The surface in question, on a GNAT family N-acetyltransferase from Acidithiobacillus, posed a mixed chemical problem. Hydrophobic side chains on its helices and loops lay among arginines and acidic residues, so a nanobody had to cover nonpolar surface while accommodating the charges around it.

Target sequence: MHFAFAPLCRKQPRDNFQCGEAELERWIKEKALQQQKKGLSRTFALLDDEHPEVMVGFYSLSADSLSPSVFPDQFSHQYPSQYPIPAIRLVRLARHNEYKGKRIGGLLLIDALKCSVDSSKKIGVAVIVVDAKTFTAKNFYQRYGFRIFPDNSMMLWMRIKDAELTLAPITETPAL

Starting nanobody: EVQLVESGGGLVQAGGSLRLSCVASGIDLDDNANAWYRQPPGNERDWVATILFDFTFYADSVKGRFTVSRDNAKNTLYLQMNSLEPEDTATYYCWDLKNQIWGQGTLVTVSS

Computed backbone of the complex, before any changes:
Amino acid sequence: MHFAFAPLCRKQPRDNFQCGEAELERWIKEKALQQQKKGLSRTFALLDDEHPEVMVGFYSLSADSLSPSVFPDQFSHQYPSQYPIPAIRLVRLARHNEYKGKRIGGLLLIDALKCSVDSSKKIGVAVIVVDAKTFTAKNFYQRYGFRIFPDNSMMLWMRIKDAELTLAPITETPAL
Amino acid sequence: EVQLVESGGGLVQAGGSLRLSCVASGIDLDDNANAWYRQPPGNERDWVATILFDFTFYADSVKGRFTVSRDNAKNTLYLQMNSLEPEDTATYYCWDLKNQIWGQGTLVTVSS
């Protein structure tokens, strides 16, 4: 298999995407391009050169900001109480059911972190945030170094500087 | 207590090999993301290698000579360093993304 990431565009095969979450499936088919045109999110598709009729997976990023008060005291102590923390939100991440067990979730997350670090070199961003819809998703993000928020165990975050320390060579999609 | 302890550094002649170890305590290294950095004398820390799941990444200066790996049974991250050059002389540090910690470092000296 030879995987490649590309910005979401009209040419990509979206109509038969199945990940087991009906809302994500509907969103990629019906909303994603429209929201991207409006500047609400940026979506990146993972494609397989050997199976061009299938979207292997996708992730979406949006701008966000959070009150320092939602973070652990050790982190938030560095900021005035009214200073919004600039963030990139990993809004959606999904892989096709037919690629289950091929570590596609890991590839998607690695690229999302790389894209977030790259963006942080152009605009002020301190953290990456994600909402976990299930305990399986929560465990997955925690394995990649995301931490839960004190008062919301289904929201997770990572400092941009920690992602950068881990993925310093931001060049190409890793091969499986 | 969570900590990382590097070992395996020492004096080696150019062209030689060393294997560095980074033993984790209080955490599991499993599918976590870990990195090796090095700090040459009088210089800043430079990235060397990263392991994330089964994915590995290397700085151009070490690619083909160094190999990062992880042994989950021993909770240990390794850096196999072959064909060592004097420019590889540095203190080597391991980094753990999940817990956001560094080890204390192990010195590698490569002599001519």

Residues were numbered sequentially along each chain, without an antibody numbering scheme. All structures were predicted, and each mutation's effect was judged from the modelled interface rather than measured.

## Mutant 1: L52I

Leu52, in the nanobody's CDR2, rested against the target's Ile110 and Tyr144. With L52I, computed binding went up, and this mutant became the current lead. Ile52 kept Tyr144 and exchanged Ile110 for Thr166, suggesting that branching nearer the backbone fitted this largely nonpolar spot better.

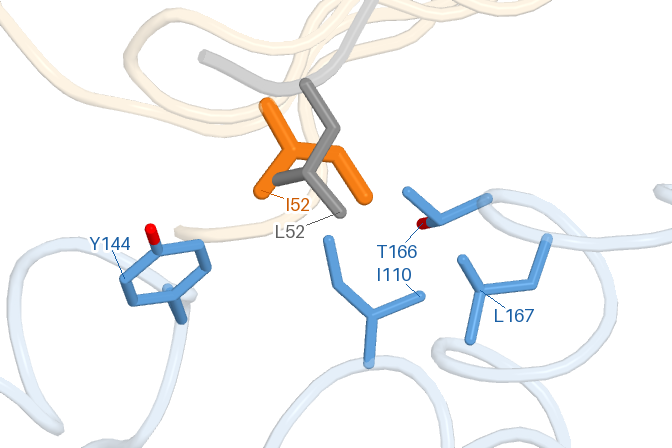
L52I, with the old side chain gray, the new one orange, and target residues Ile110, Tyr144, Thr166 and Leu167 blue. Throughout, dashed lines are the polar contacts of just the one model drawn; the text follows the consensus of the predictions, so the two can differ.

## Mutant 2: I52E

I52E put a carboxylate where the isoleucine met the target's Tyr144 and Thr166. Computed binding fell sharply, and the mutation was discarded. No reliable complex emerged, probably because burying a charge here would cost too much lost hydration.

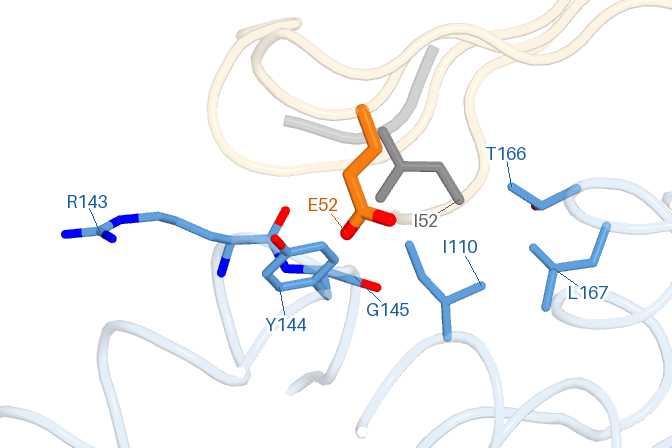
I52E, overlaid on the earlier pose, near target Ile110, Tyr144, Thr166 and Leu167.

## Mutant 3: K98R

Lys98 in CDR3, which only grazed the target's Arg147, was exchanged for arginine. Predicted binding was essentially unchanged, so lysine stayed. Arg98 brushed the target's Gln142, Arg143 and Arg147, apparently too lightly to matter.

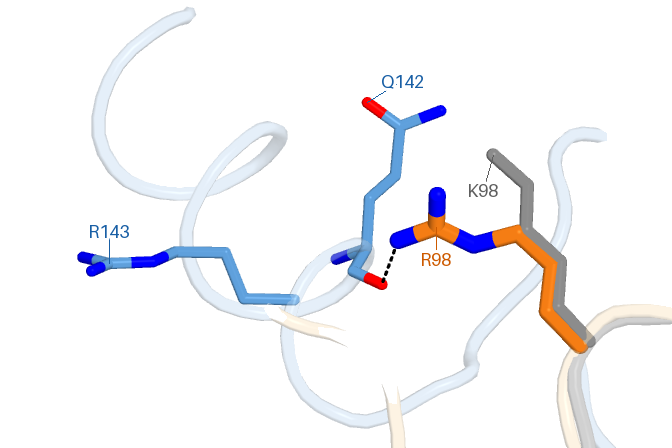
K98R beside target Gln142 and Arg143.

## Mutant 4: D54A and F57M

In CDR2, Asp54 formed a salt bridge with the target's Arg103, while Phe57 lay against its Ile110 and Ile170. The double mutant D54A/F57M was expected to be a weaker binder and was set aside. Ala54 scarcely reached Arg103, Met57 merely skimmed the target's Leu167, and the binder's Phe55 and Leu97 each lost a contact. Losing either the charge pair or the ring could have been responsible.

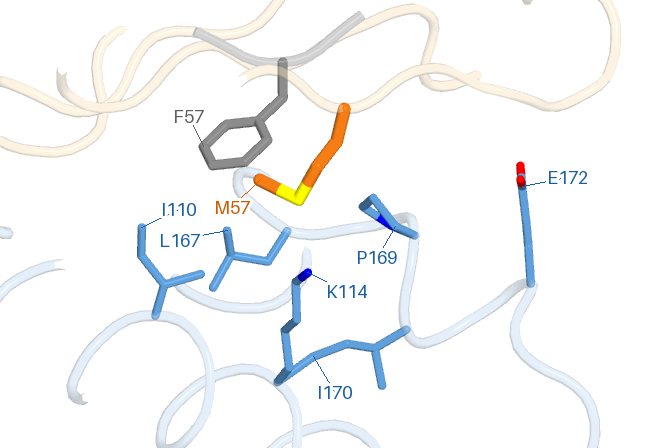
F57M among target Ile110, Leu167, Pro169 and Ile170.

## Mutant 5: T50H and W95R

Thr50 in CDR2 hydrogen-bonded to the backbone of the target's Thr166. Trp95 in CDR3 bonded to the same residue and covered the target's Asp162 and Leu165. Together, T50H and W95R drove computed binding far down, and neither was kept. The complex could not be modelled with confidence. Crowding by histidine or a charge in place of the indole may have disrupted the grip on this helix.

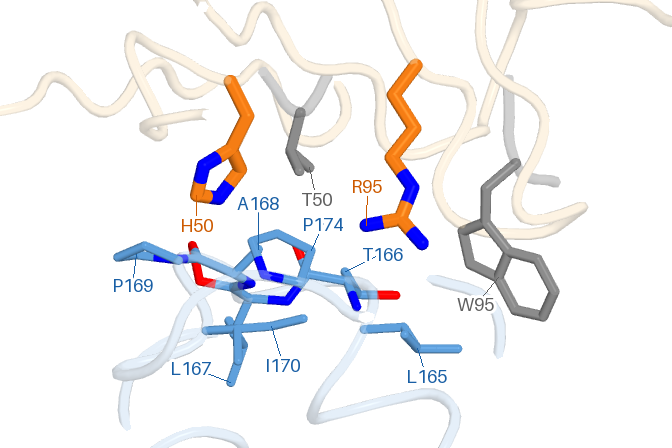
T50H and W95R near target Leu165, Thr166, Leu167 and Ile170.

## Mutant 6: I52L and K98D

I52L restored leucine at the contact with the target's Tyr144 and Thr166, while K98D reversed a charge at the fringe of its Arg147. A much weaker binder was predicted, and the current lead stood. No dependable pose was found. Because the mutant differed from the starting nanobody only by Asp98, that residue was the likelier cause, although the lysine's faint contact did not explain why.

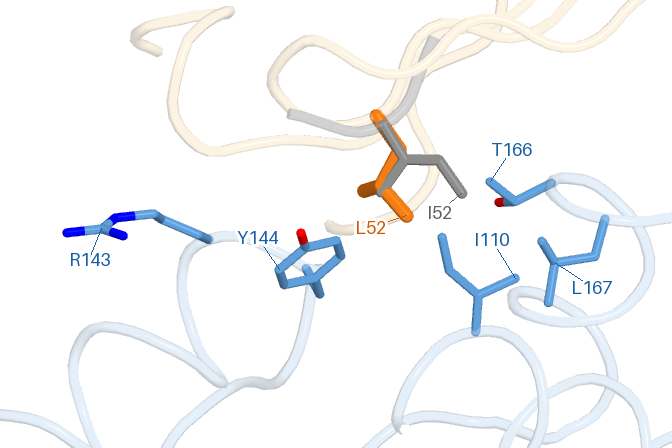
I52L, superimposed on the earlier pose, near target Ile110, Tyr144 and Thr166.

## Mutant 7: D54S

D54S removed the binder's carboxylate that paired with the target's Arg103. Computed binding held steady, and aspartate was retained. Ser54 hydrogen-bonded to Arg103 and remained against it, although the binder's Phe55 and Phe57 each gave up a contact. A neutral hydrogen bond could apparently stand in for the salt bridge.

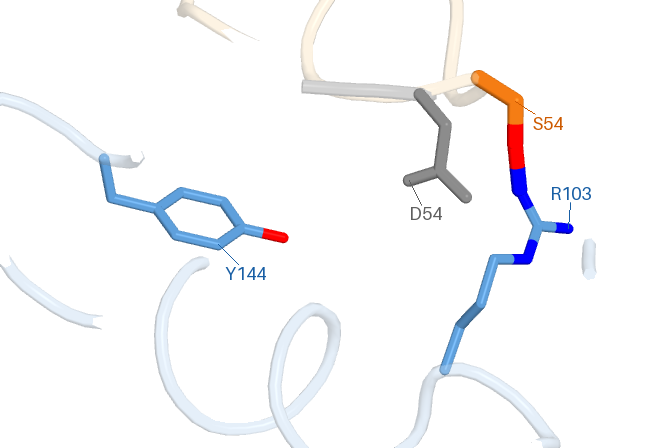
D54S with target Arg103 and Tyr144.

## Mutant 8: I52S

I52S placed a small, polar side chain where isoleucine touched the target's Tyr144 and Thr166. Computed binding dropped steeply, so Ile52 remained. As with glutamate, the pose was uncertain. Since serine is uncharged, the shared problem was probably the loss of hydrophobic bulk.

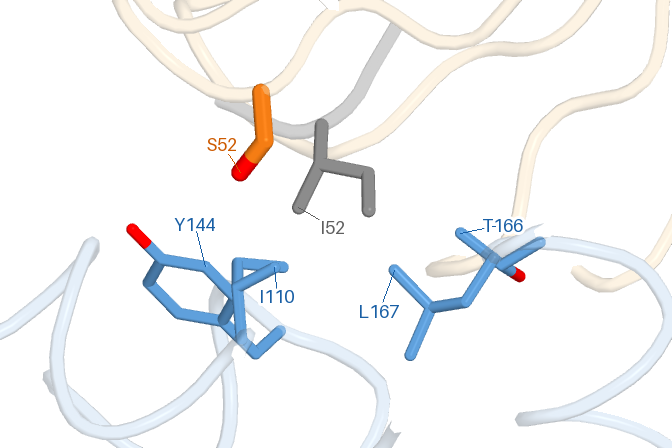
I52S near target Ile110, Tyr144, Thr166 and Leu167.

## Mutant 9: F55Y

Phe55 in CDR2 nestled among the target's Arg103, Gly106, Leu107 and Ile110, and F55Y added a hydroxyl to its ring. The mutant was expected to bind about as well as the current lead and was not adopted. Tyr55 lay on the target's Leu107 and Pro174, while the framework's Trp47 lost contact with target Ile170 and Lys63 its salt bridge to target Glu172. The ring seemed to find comparable packing in another arrangement.

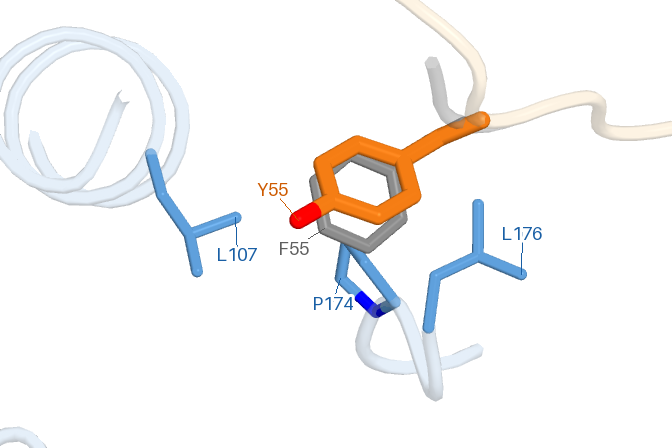
F55Y with target Leu107, Pro174 and Leu176, the old binder overlaid on the new pose.

## Mutant 10: F57L

F57L substituted an aliphatic side chain for the ring spanning the target's Ile110 and Ile170. Computed binding went down, and phenylalanine stayed. Leu57 reached only Ile170, and the same Trp47 and Lys63 contacts disappeared. As those framework losses had been tolerated with F55Y, the missing ring was the more plausible cause, consistent with the earlier Met57 mutant.

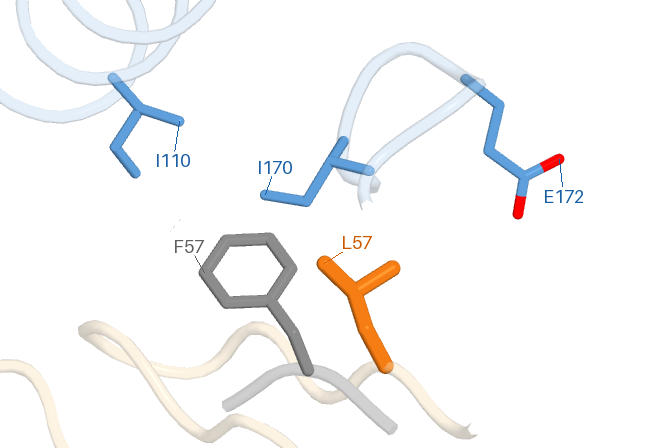
F57L beside target Ile110, Ile170 and Glu172.

## Mutant 11: D54Y and L97T

D54Y replaced the binder's salt bridge to target Arg103 with a bulky ring. L97T shortened a CDR3 side chain seated against the target's Gly145, Met158, Asp162 and Thr166. The pair was predicted to be a far weaker binder and was dropped. With no trustworthy pose, crowding at position 54 could not be distinguished from lost hydrophobic packing at 97.

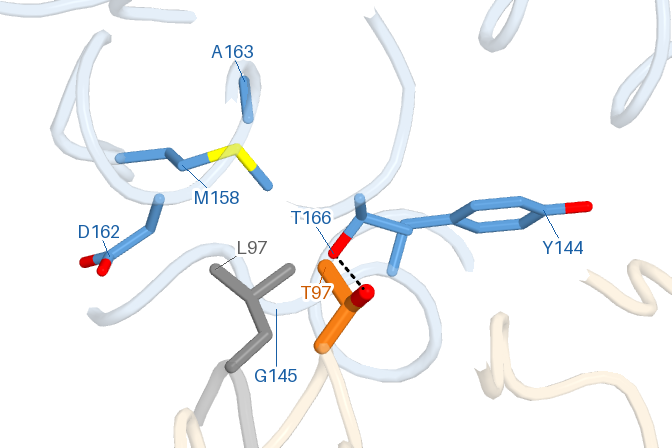
L97T near target Gly145, Met158, Asp162 and Thr166.

## Mutant 12: F53G

F53G removed the CDR2 side chain that leaned on the target's Arg143 and Tyr144. Computed binding rose, making this mutant the current lead. Gly53 hardly touched either residue, but the binder's Asp54 switched its salt bridge from Arg103 to Arg143, and Trp47 lost contact with target Ala168. The extra room or backbone freedom may have let the loop settle more favorably.

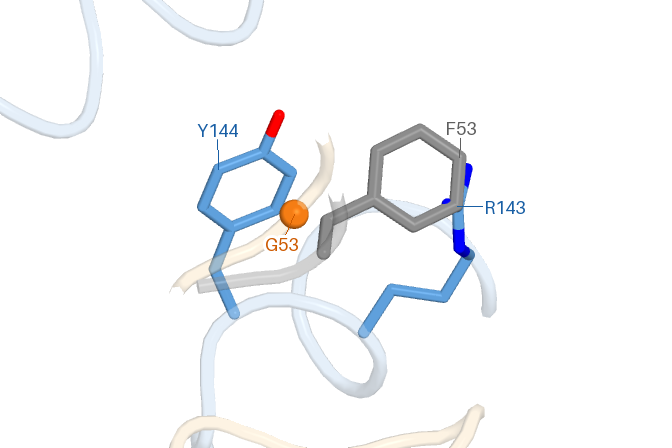
F53G next to target Arg143 and Tyr144.

## Mutant 13: F57Y

The binder's Phe57, now touching the target's Ile110, Ile170 and Pro174, was changed to tyrosine. Computed binding moved little, and the current lead was unchanged. Tyr57 kept the same partners, supporting the inference that the aromatic ring mattered and the hydroxyl added little.

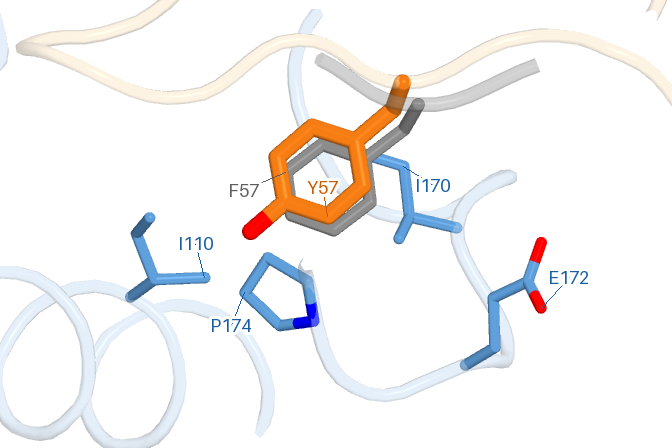
F57Y among target Ile110, Ile170, Glu172 and Pro174.

## Mutant 14: F55D and L97A

F55D charged a binder position surrounded by the target's Arg103, Gly106, Leu107, Ile110, Pro174 and Leu176. L97A trimmed the leucine lying against its Gly145, Met158, Asp162 and Thr166. Computed binding went down markedly, and both mutations were rejected. In a shifted pose, Asp55 kept only Arg103, forming a salt bridge, while Ala97 made only glancing contacts. The new charge pair and a new backbone hydrogen bond from binder Ala33 to target Arg143 apparently could not repay the packing lost across both sites.

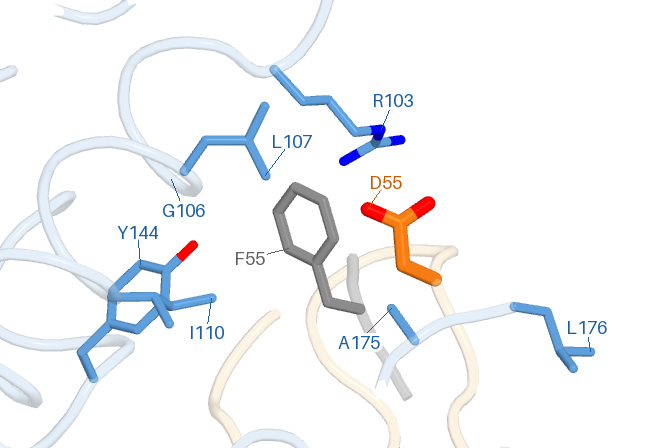
F55D with target Arg103, Leu107, Ile110 and Leu176.

## Mutant 15: D30E and Q100G

D30E lengthened a CDR1 residue that had no stable target contact. Q100G removed a CDR3 side chain that hydrogen-bonded to the target's Arg147 and Asp162 and rested on its Arg159. The mutant was expected to be a much stronger binder and became the current lead. Glu30 still had no steady partner and Gly100 only brushed the glutamine's former neighbors, but the binder's Lys98 gained packing on target Gly145 and a backbone hydrogen bond to Arg147. Glycine may have let CDR3 approach more closely, although neither mutation was tested alone.

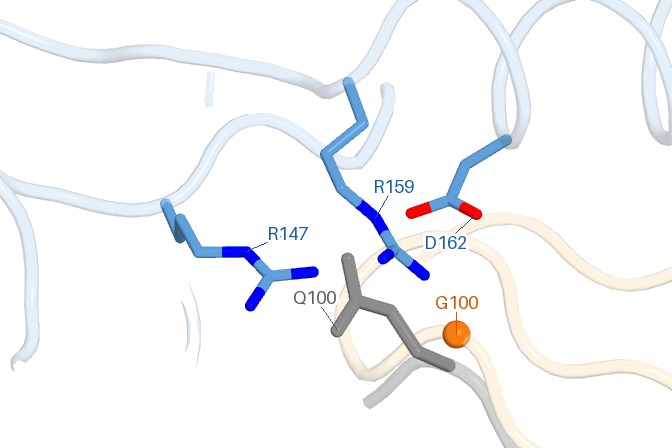
Q100G beside target Arg147, Arg159 and Asp162.

## What the predictions favored

The best design overall carried D30E, L52I, F53G and Q100G. Its interface was modelled with confidence, and it was predicted to bind far more strongly than the starting nanobody.

Final nanobody: EVQLVESGGGLVQAGGSLRLSCVASGIDLEDNANAWYRQPPGNERDWVATIIGDFTFYADSVKGRFTVSRDNAKNTLYLQMNSLEPEDTATYYCWDLKNGIWGQGTLVTVSS

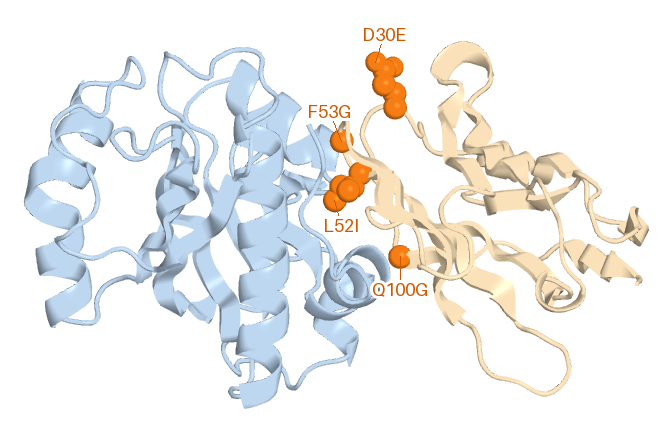
The final complex, with the target pale blue, the binder pale orange and the mutated side chains as orange spheres.

The predictions favored a hydrophobic center in CDR2: isoleucine at 52 against the target's Ile110, Tyr144 and Leu167, and aromatic rings at 55 and 57 over the patch formed by its Leu107, Ile110, Ile170 and Pro174. The binder's Tyr37, Thr50, Trp95, Leu97 and Trp102 held the target helix bearing Asp162, Leu165 and Thr166, although none was varied alone. Nearby, the models preferred glycine at binder position 53 and, together with Glu30, at 100. Position 54 accepted aspartate or serine, and 98 lysine or arginine.

The changes to avoid were polar or charged residues at 52, aliphatic replacements for the ring at 57, and probably aspartate at 98. Paired mutations that shrank Leu97, charged position 55 or replaced Thr50 and Trp95 also greatly lowered computed binding. Despite its many charges, this surface appeared to reward well-fitted nonpolar packing more than additional salt bridges.